# Changes to a nanobody directed at a cupin domain-containing protein

The target is a cupin domain-containing protein from an Armatimonadota bacterium.

Target sequence: MTKEYFMSEIHNLYEQIEFPKQGILSKTIHESPSGEVNLFMLPKGEKISGHTSSRDAAVFILRGEADFMLGENWHRVKPGDWFFMEAGLVHALNAVDDLVFMLTLFGS

Starting nanobody, numbered sequentially along the chain: QVQLQESGGGLVQAGGSLRLSCAASGNIRSSDSMGWYRQAPGKEREFVAAIFGRDYIVYADSVKGRFTISRDNAKNTVYLQMNSLKPEDTAVYYCASASNDYWGQGTQVTVSS

In silico complex, binder last:
């Protein structure tokens, strides 16, 4: 039997924060045909280099500051910031301090 | 506990191809990220490619268009298809799990000119 993805559950994302010793940790919070939600934890100084996604995405910053590249422009982001990325938009990031963000990917 | 076993390294001429495999066993979950890093002698370990979540894939700039990461969930195995290899791709390639507390032993890739 597959996971019980029809059950509605409340997730406290702050309680799920943990940092890897090196690199990047992601946790799947939700997955369904309509999309997925992942929580990302990057220790200070970690980076994700420029890339694209085939799906539209939204980012919400829960903890820490980062520099996010959206297209060709860099933006400093902080807790509480939210932004949308169209499919195909090149993006990258550098964690300025210990960073936690929620990534929502729309569609399948 | 997670155990990672890499394979597929070797010696290849520039312009050639190799396919690395990383078989994972233990408490592997579909939510775990899996990725590849590499380290050349005298250099820091650098990110190569990773799959986050179901299919959110990121590549280092130096390998985009030449390397392809993929996963076979039925086998709990992540692959790195390396095409158009260059001498600067010479390194020990490591597979790592999401927490990066679990690393494979590394597999040597040597690209001759």
């Amino acid at each position: 039997m597959t996971k019980e993805y029809f059950m509605s559950e409340i997730h406290n994302l702050y309680e799920q924060i943990e940092f890897p010793k090196q690199g990047i940790l992601s946790k799947t919070i939700h997955e369904s045909p309509s999309g997925e939600v992942n929580l990302f934890m990057l220790p200070k100084g970690e980076k994700i280099s420029g890339h694209t996604s085939s799906r539209d995405a939204a980012v919400f910053i829960l903890r820490g500051e980062a520099d996010f590249m959206l297209g060709e422009n860099w933006h400093r982001v902080k807790p509480g910031d939210w932004f949308f990325m169209e499919a195909g938009l090149v993006h990258a990031l550098n964690a300025v301090d210990d960073l936690v963000f929620m990534l929502t990917l729309f569609g399948s | 506990q997670v155990q990672l076993q890499e394979s597929g390294g070797g010696l290849v001429q520039a312009g050639g191809s190799l396919r690395l495999s990383c078989a994972a066993s233990g408490n592997i979950r579909s939510s775990d990220s899996m990725g590849w890093y590499r380290q050349a002698p005298g250099k820091e370990r650098e990110f190569v490619a990773a799959i986050f979540g179901r299919d959110y894939i990121v590549y280092a700039d130096s390998v985009k268009g030449r390397f392809t990461i993929s996963r076979d969930n039925a086998k709990n195995t992540v692959y790195l298809q390396m095409n158009s290899l260059k001498p600067e791709d010479t390194a020990v390639y490591y597979c790592a799990s999401a927490s990066n507390d679990y690393w494979g032993q590394g597999t040597q890739v040597t690209v001759s000119s």

All structures and binding effects described here are computational predictions, not experimental measurements.

## CDR2 and its neighbors

The first variant combines p.Phe52Leu and p.Tyr56Met, and predicted affinity is far lower than for the starting design. Originally, binder Phe52 rests against target Ile24, Ser26 and Phe40. Binder Tyr56 lies against target Phe40, His51, Ser53, Leu103 and Leu105 and hydrogen-bonds to His51 and His91. With both rings replaced, the model cannot place the nanobody reliably. The starting design remains the current lead.

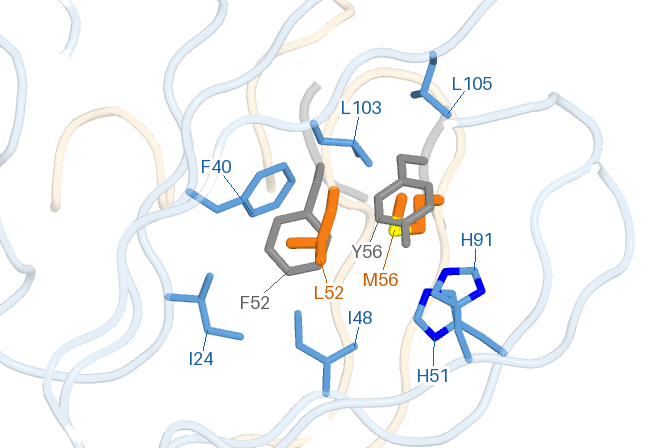
The p.Phe52Leu and p.Tyr56Met changes, with old side chains in gray, new ones in orange and target residues, including Ile24, Phe40, His51 and Leu103, in blue. Here and below, any dashes link polar atoms that lie close in one sampled model; the text goes by what most predictions agree on, which may be fewer bonds.

Pairing p.Phe52Gln with p.Ala98Ile is predicted to be severely damaging. Glutamine brings a polar amide to a largely hydrophobic patch, while isoleucine enlarges a CDR3 residue that only grazes target Ile24 and Leu25. No dependable binding mode emerges, and the two effects cannot be separated.

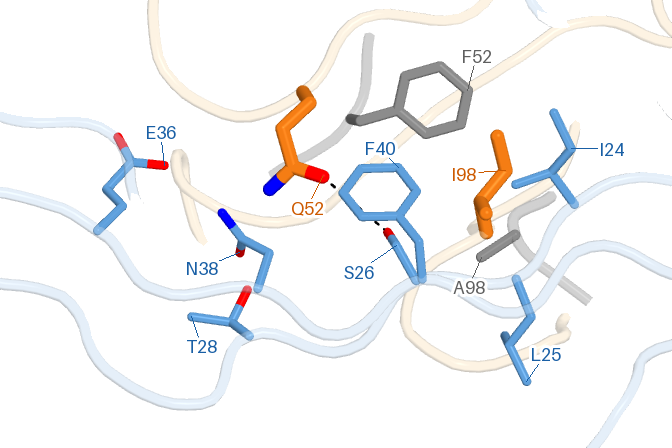
The p.Phe52Gln and p.Ala98Ile changes near target Ile24, Leu25, Ser26 and Phe40.

With p.Phe52Leu alone, predicted binding is reduced. Leucine is hydrophobic but lacks the broad face that phenylalanine presents to target Ile24, Ser26 and Phe40. The placement becomes uncertain, suggesting that this design relies on the ring to stay seated.

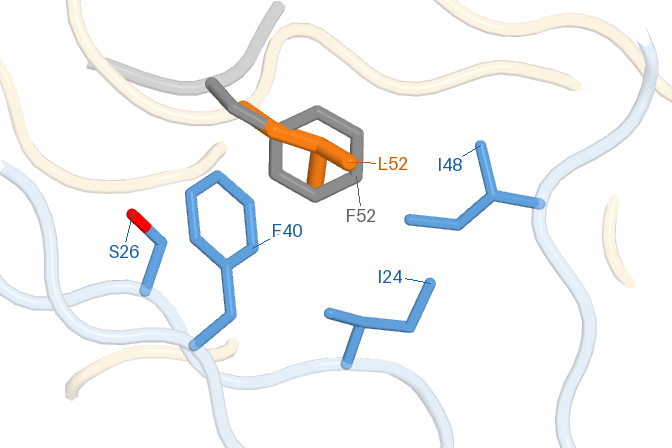
The p.Phe52Leu change beside target Ile24, Ser26, Phe40 and Ile48.

When p.Ser31Pro accompanies p.Phe52Leu, the modelled interface deteriorates sharply. Binder Ser31, in CDR1, has only a glancing contact with target Thr28. Proline restricts the backbone and may compound the loss of the ring, although the complex is too uncertain to show how.

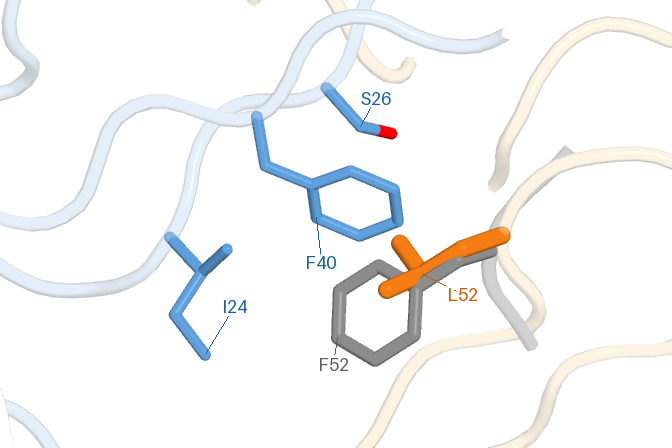
The p.Phe52Leu change in this variant, with target Ile24, Ser26 and Phe40.

Predicted affinity is also much lower for p.Phe52Gln with p.Arg54His. Binder Arg54 forms a salt bridge with target Glu31 and a backbone hydrogen bond to Glu36, though it lies near the like-charged target Arg55. The shorter, mostly neutral histidine is unlikely to keep that bridge. The nanobody has no reliable placement, and either change could be responsible.

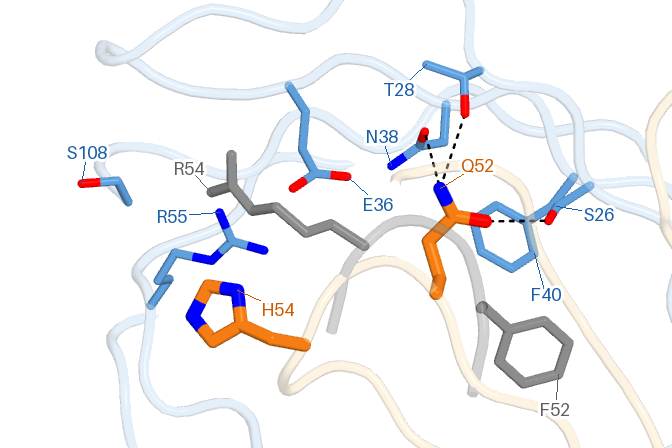
The p.Phe52Gln and p.Arg54His changes near target Ser26, Glu36, Phe40 and Arg55.

On its own, p.Tyr56Met is predicted to be tolerated, with no clear gain. Methionine keeps the packing against target Phe40 and His51 but gives up tyrosine's other contacts, including its hydrogen bonds. Binder Arg54 gains a contact with target Ser108. A flexible hydrophobic chain appears sufficient at position 56, but the current lead is retained.

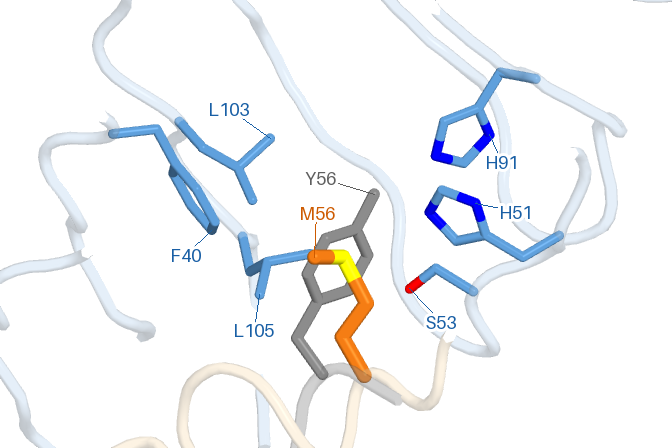
The p.Tyr56Met change among target Phe40, His51, His91, Leu103 and Leu105.

The combination of p.Ser33Asp and p.Gly53Ala greatly reduces predicted binding. Binder Ser33 hydrogen-bonds to target Ser26, and binder Gly53 just reaches target Thr28, Glu36 and Asn38. Added charge or crowding could each interfere here, but the model offers no trustworthy arrangement from which to judge.

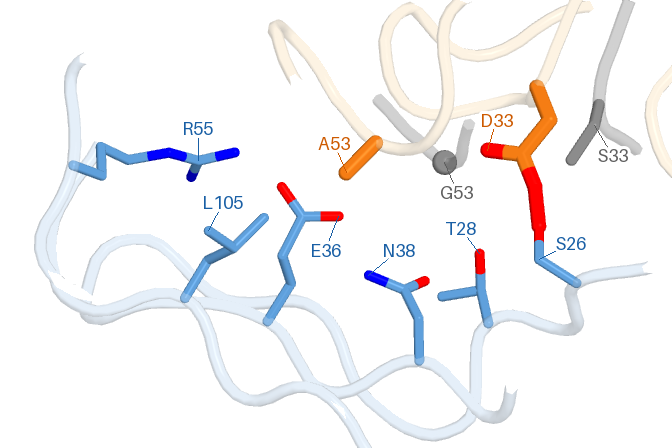
The p.Ser33Asp and p.Gly53Ala changes near target Ser26, Thr28, Glu36 and Asn38.

Together, p.Phe52Tyr and p.Asp55Gln are predicted to be damaging, and the binding mode is again unresolved. Tyrosine adds a hydroxyl to the ring beside target Phe40. Glutamine removes the charge that pairs binder Asp55 with target Arg55, which may outweigh any relief of repulsion from target Glu36. The starting design is still the current lead.

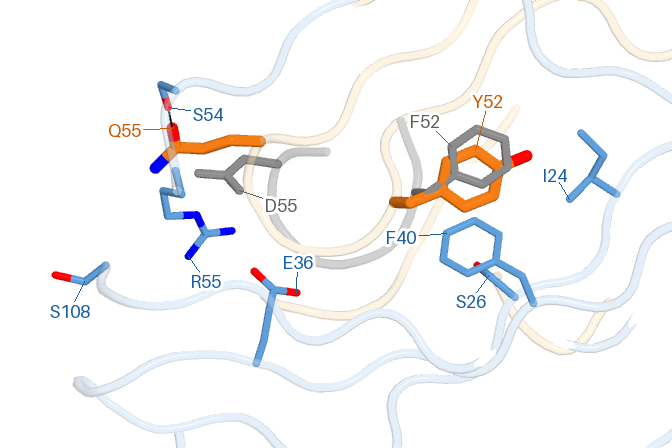
The p.Phe52Tyr and p.Asp55Gln changes with target Ile24, Glu36, Phe40 and Arg55.

## CDR3 at the target strand

With p.Ala98Leu, the modelled interface improves. Where alanine only brushes target Ile24 and Leu25, binder Leu98 makes a backbone-to-backbone hydrogen bond with target Ser26. The side chain cannot supply that bond itself, so it probably helps by settling CDR3 against this partly hydrophobic stretch. This variant becomes the current lead.

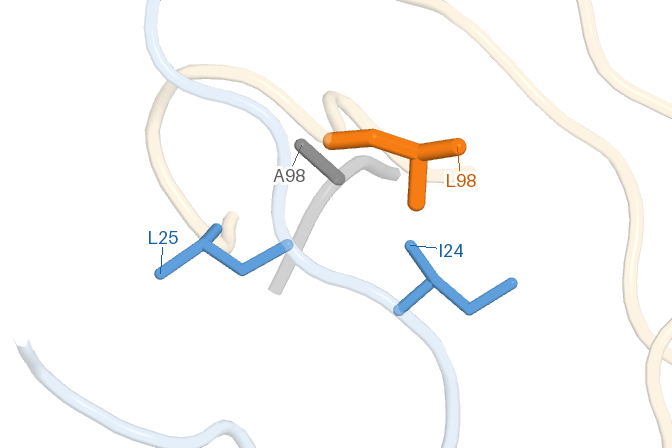
The p.Ala98Leu change next to target Ile24 and Leu25.

## CDR2 positions 53 and 58

Predicted affinity is lower with p.Gly53His. Glycine scarcely meets target Glu36, whereas histidine hydrogen-bonds to target Ser26, Thr28 and Asn38 and packs against Ser26 and Asn38. However, binder Tyr56 loses contact with target Leu105. The added bulk may displace the loop at a cost the new bonds do not repay.

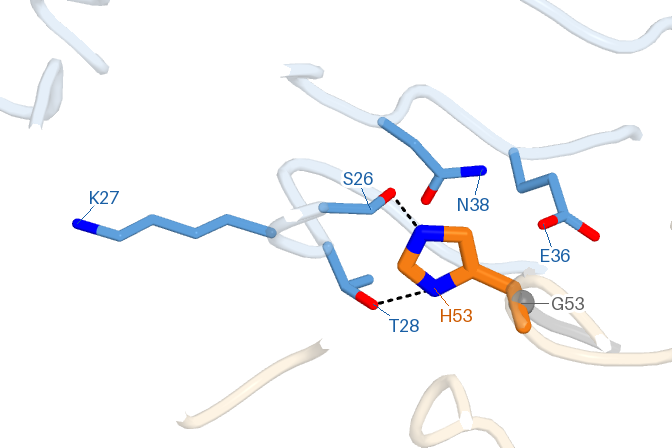
The p.Gly53His change facing target Ser26, Thr28, Glu36 and Asn38.

The p.Val58Ile change leaves predicted binding essentially unchanged. Both branched side chains rest on target Ile48 and His51, so the extra carbon seems to add little. A contact also appears between binder framework Arg45 and target Gln22. The current lead keeps valine.

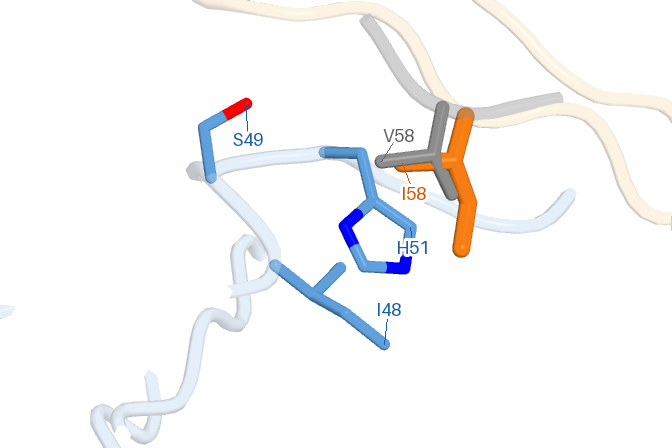
The p.Val58Ile change against target Ile48, Ser49 and His51.

## CDR3 and CDR1 along the strand

For p.Leu98His, predicted binding is reduced. The backbone bond to target Ser26 disappears, leaving histidine in marginal contact with Leu25. Binder Tyr37 also loses its hydrogen bond to the backbone of target Ile24. A polar ring appears less able than leucine to hold this region in place.

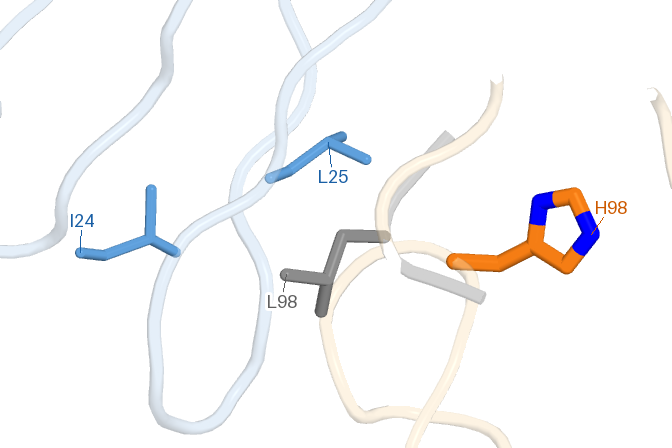
The p.Leu98His change beside target Ile24 and Leu25.

The modelled interface deteriorates markedly with p.Ser33Gln. In the current lead, binder Ser33 makes only slight contact with target Ser26. Glutamine hydrogen-bonds to that residue, and binder Arg45 gains contact with target Gln22. These gains do not explain the outcome, though the longer side chain may be hard to accommodate.

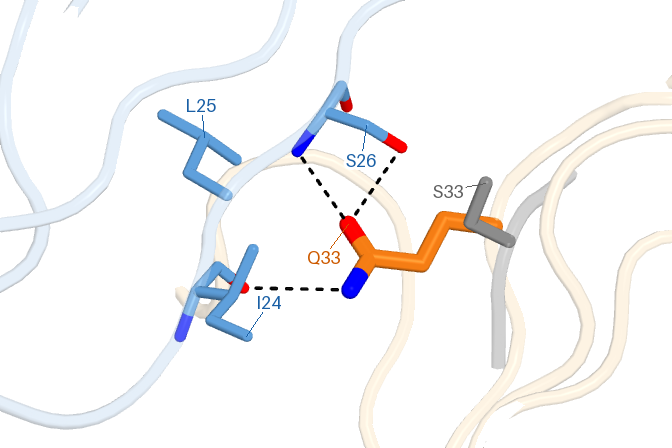
The p.Ser33Gln change near target Ile24, Leu25 and Ser26.

The p.Ser31Thr change is predicted to be advantageous. Serine's hydrogen bond to target Glu31 gives way to packing against that residue and a backbone hydrogen bond to target Thr28. Threonine's extra methyl group plausibly gives a closer fit. Binder Arg45 meets target Gln22 here too, but that contact also occurs in variants that bring no benefit. The current lead now carries p.Ser31Thr and p.Ala98Leu.

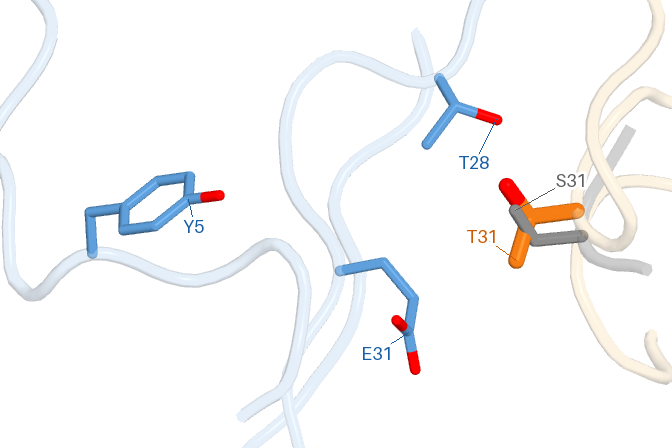
The p.Ser31Thr change with target Tyr5, Thr28 and Glu31.

## CDR2 at the hydrophobic patch

Applied to this current lead, p.Phe52Leu and p.Tyr56Met give higher predicted affinity. Binder Leu52 leaves target Ile24 and Ser26 and packs against Phe40 and Ile48. Binder Met56 keeps target Ser53, Leu103 and Leu105 but relinquishes Phe40, His51 and tyrosine's hydrogen bonds.

Elsewhere, binder Thr31 exchanges its backbone bond to target Thr28 for a side-chain one and gains contact with Glu36. Binder Val58 reaches target Ser49, while binder Tyr37 loses its bond to target Ile24.

The same pair is predicted to be highly damaging in the starting design, so the difference lies in the background. Thr31 and Leu98 may anchor the nanobody well enough for the nonaromatic side chains to repack. Neither change is tested alone on this background, and both are carried forward.

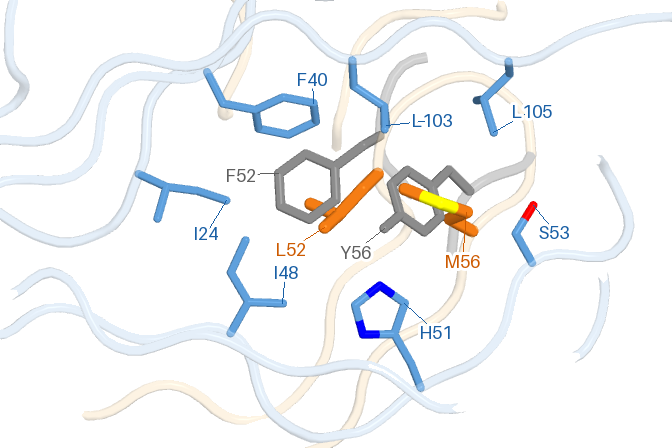
The p.Phe52Leu and p.Tyr56Met changes among target Phe40, Ile48, Ser53, Leu103 and Leu105.

## CDR3 at the periphery

With p.Asn100Glu, predicted affinity is lower. Both side chains only skim target Leu25, so the new charge finds no partner, and binder Leu98 loses its packing against target Ile24. A disturbance of CDR3 may be responsible, and asparagine is retained.

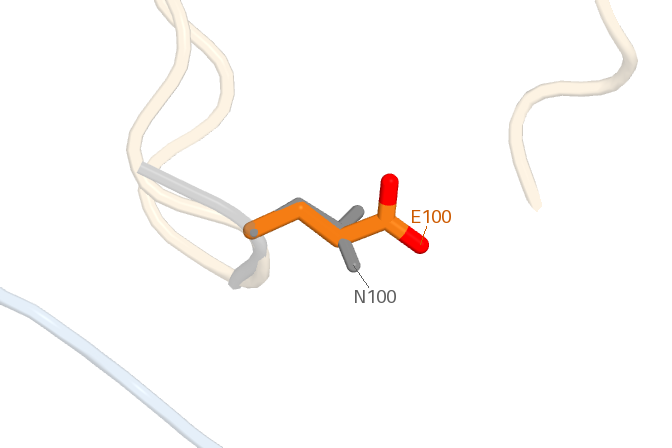
The p.Asn100Glu change, with no target residue close enough to be drawn.

## The interface as a whole

The best design carries p.Ser31Thr, p.Phe52Leu, p.Tyr56Met and p.Ala98Leu. Its interface is modelled with confidence, and its predicted binding is greatly improved over the start.

Final sequence: QVQLQESGGGLVQAGGSLRLSCAASGNIRSTDSMGWYRQAPGKEREFVAAILGRDMIVYADSVKGRFTISRDNAKNTVYLQMNSLKPEDTAVYYCASLSNDYWGQGTQVTVSS

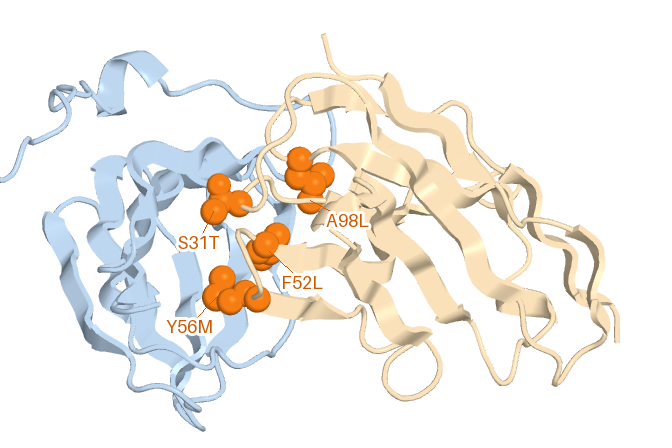
The whole final complex, with the target in pale blue, the binder in pale orange and side chains that differ from the start as orange spheres.

The predictions favor a binder anchored along target residues 24 to 28. Binder Leu98 packs on Ile24 and pairs its backbone with Ser26, which also hydrogen-bonds to binder Ser33 and Ser99. A small, branched hydroxyl side chain at binder position 31 suits target Thr28, Glu31 and Glu36.

The patch around target Phe40, Ile48, Leu103 and Leu105 favors hydrophobic side chains at binder positions 52, 56 and 58. Leucine with methionine at 52 and 56 is preferred only once Thr31 and Leu98 are present, while valine and isoleucine perform alike at 58. Binder Asp55 retains its salt bridge with target Arg55, and the backbones of binder Arg54 and Tyr59 bond to target Glu36 and Ser49, respectively, though none of these is tested in isolation.

The predictions disfavor enlarging binder Ser33 or Gly53, even when this adds hydrogen bonds, as well as histidine at 98 and glutamate at 100. They also argue against giving up the ring at position 52 before the surrounding contacts are secured.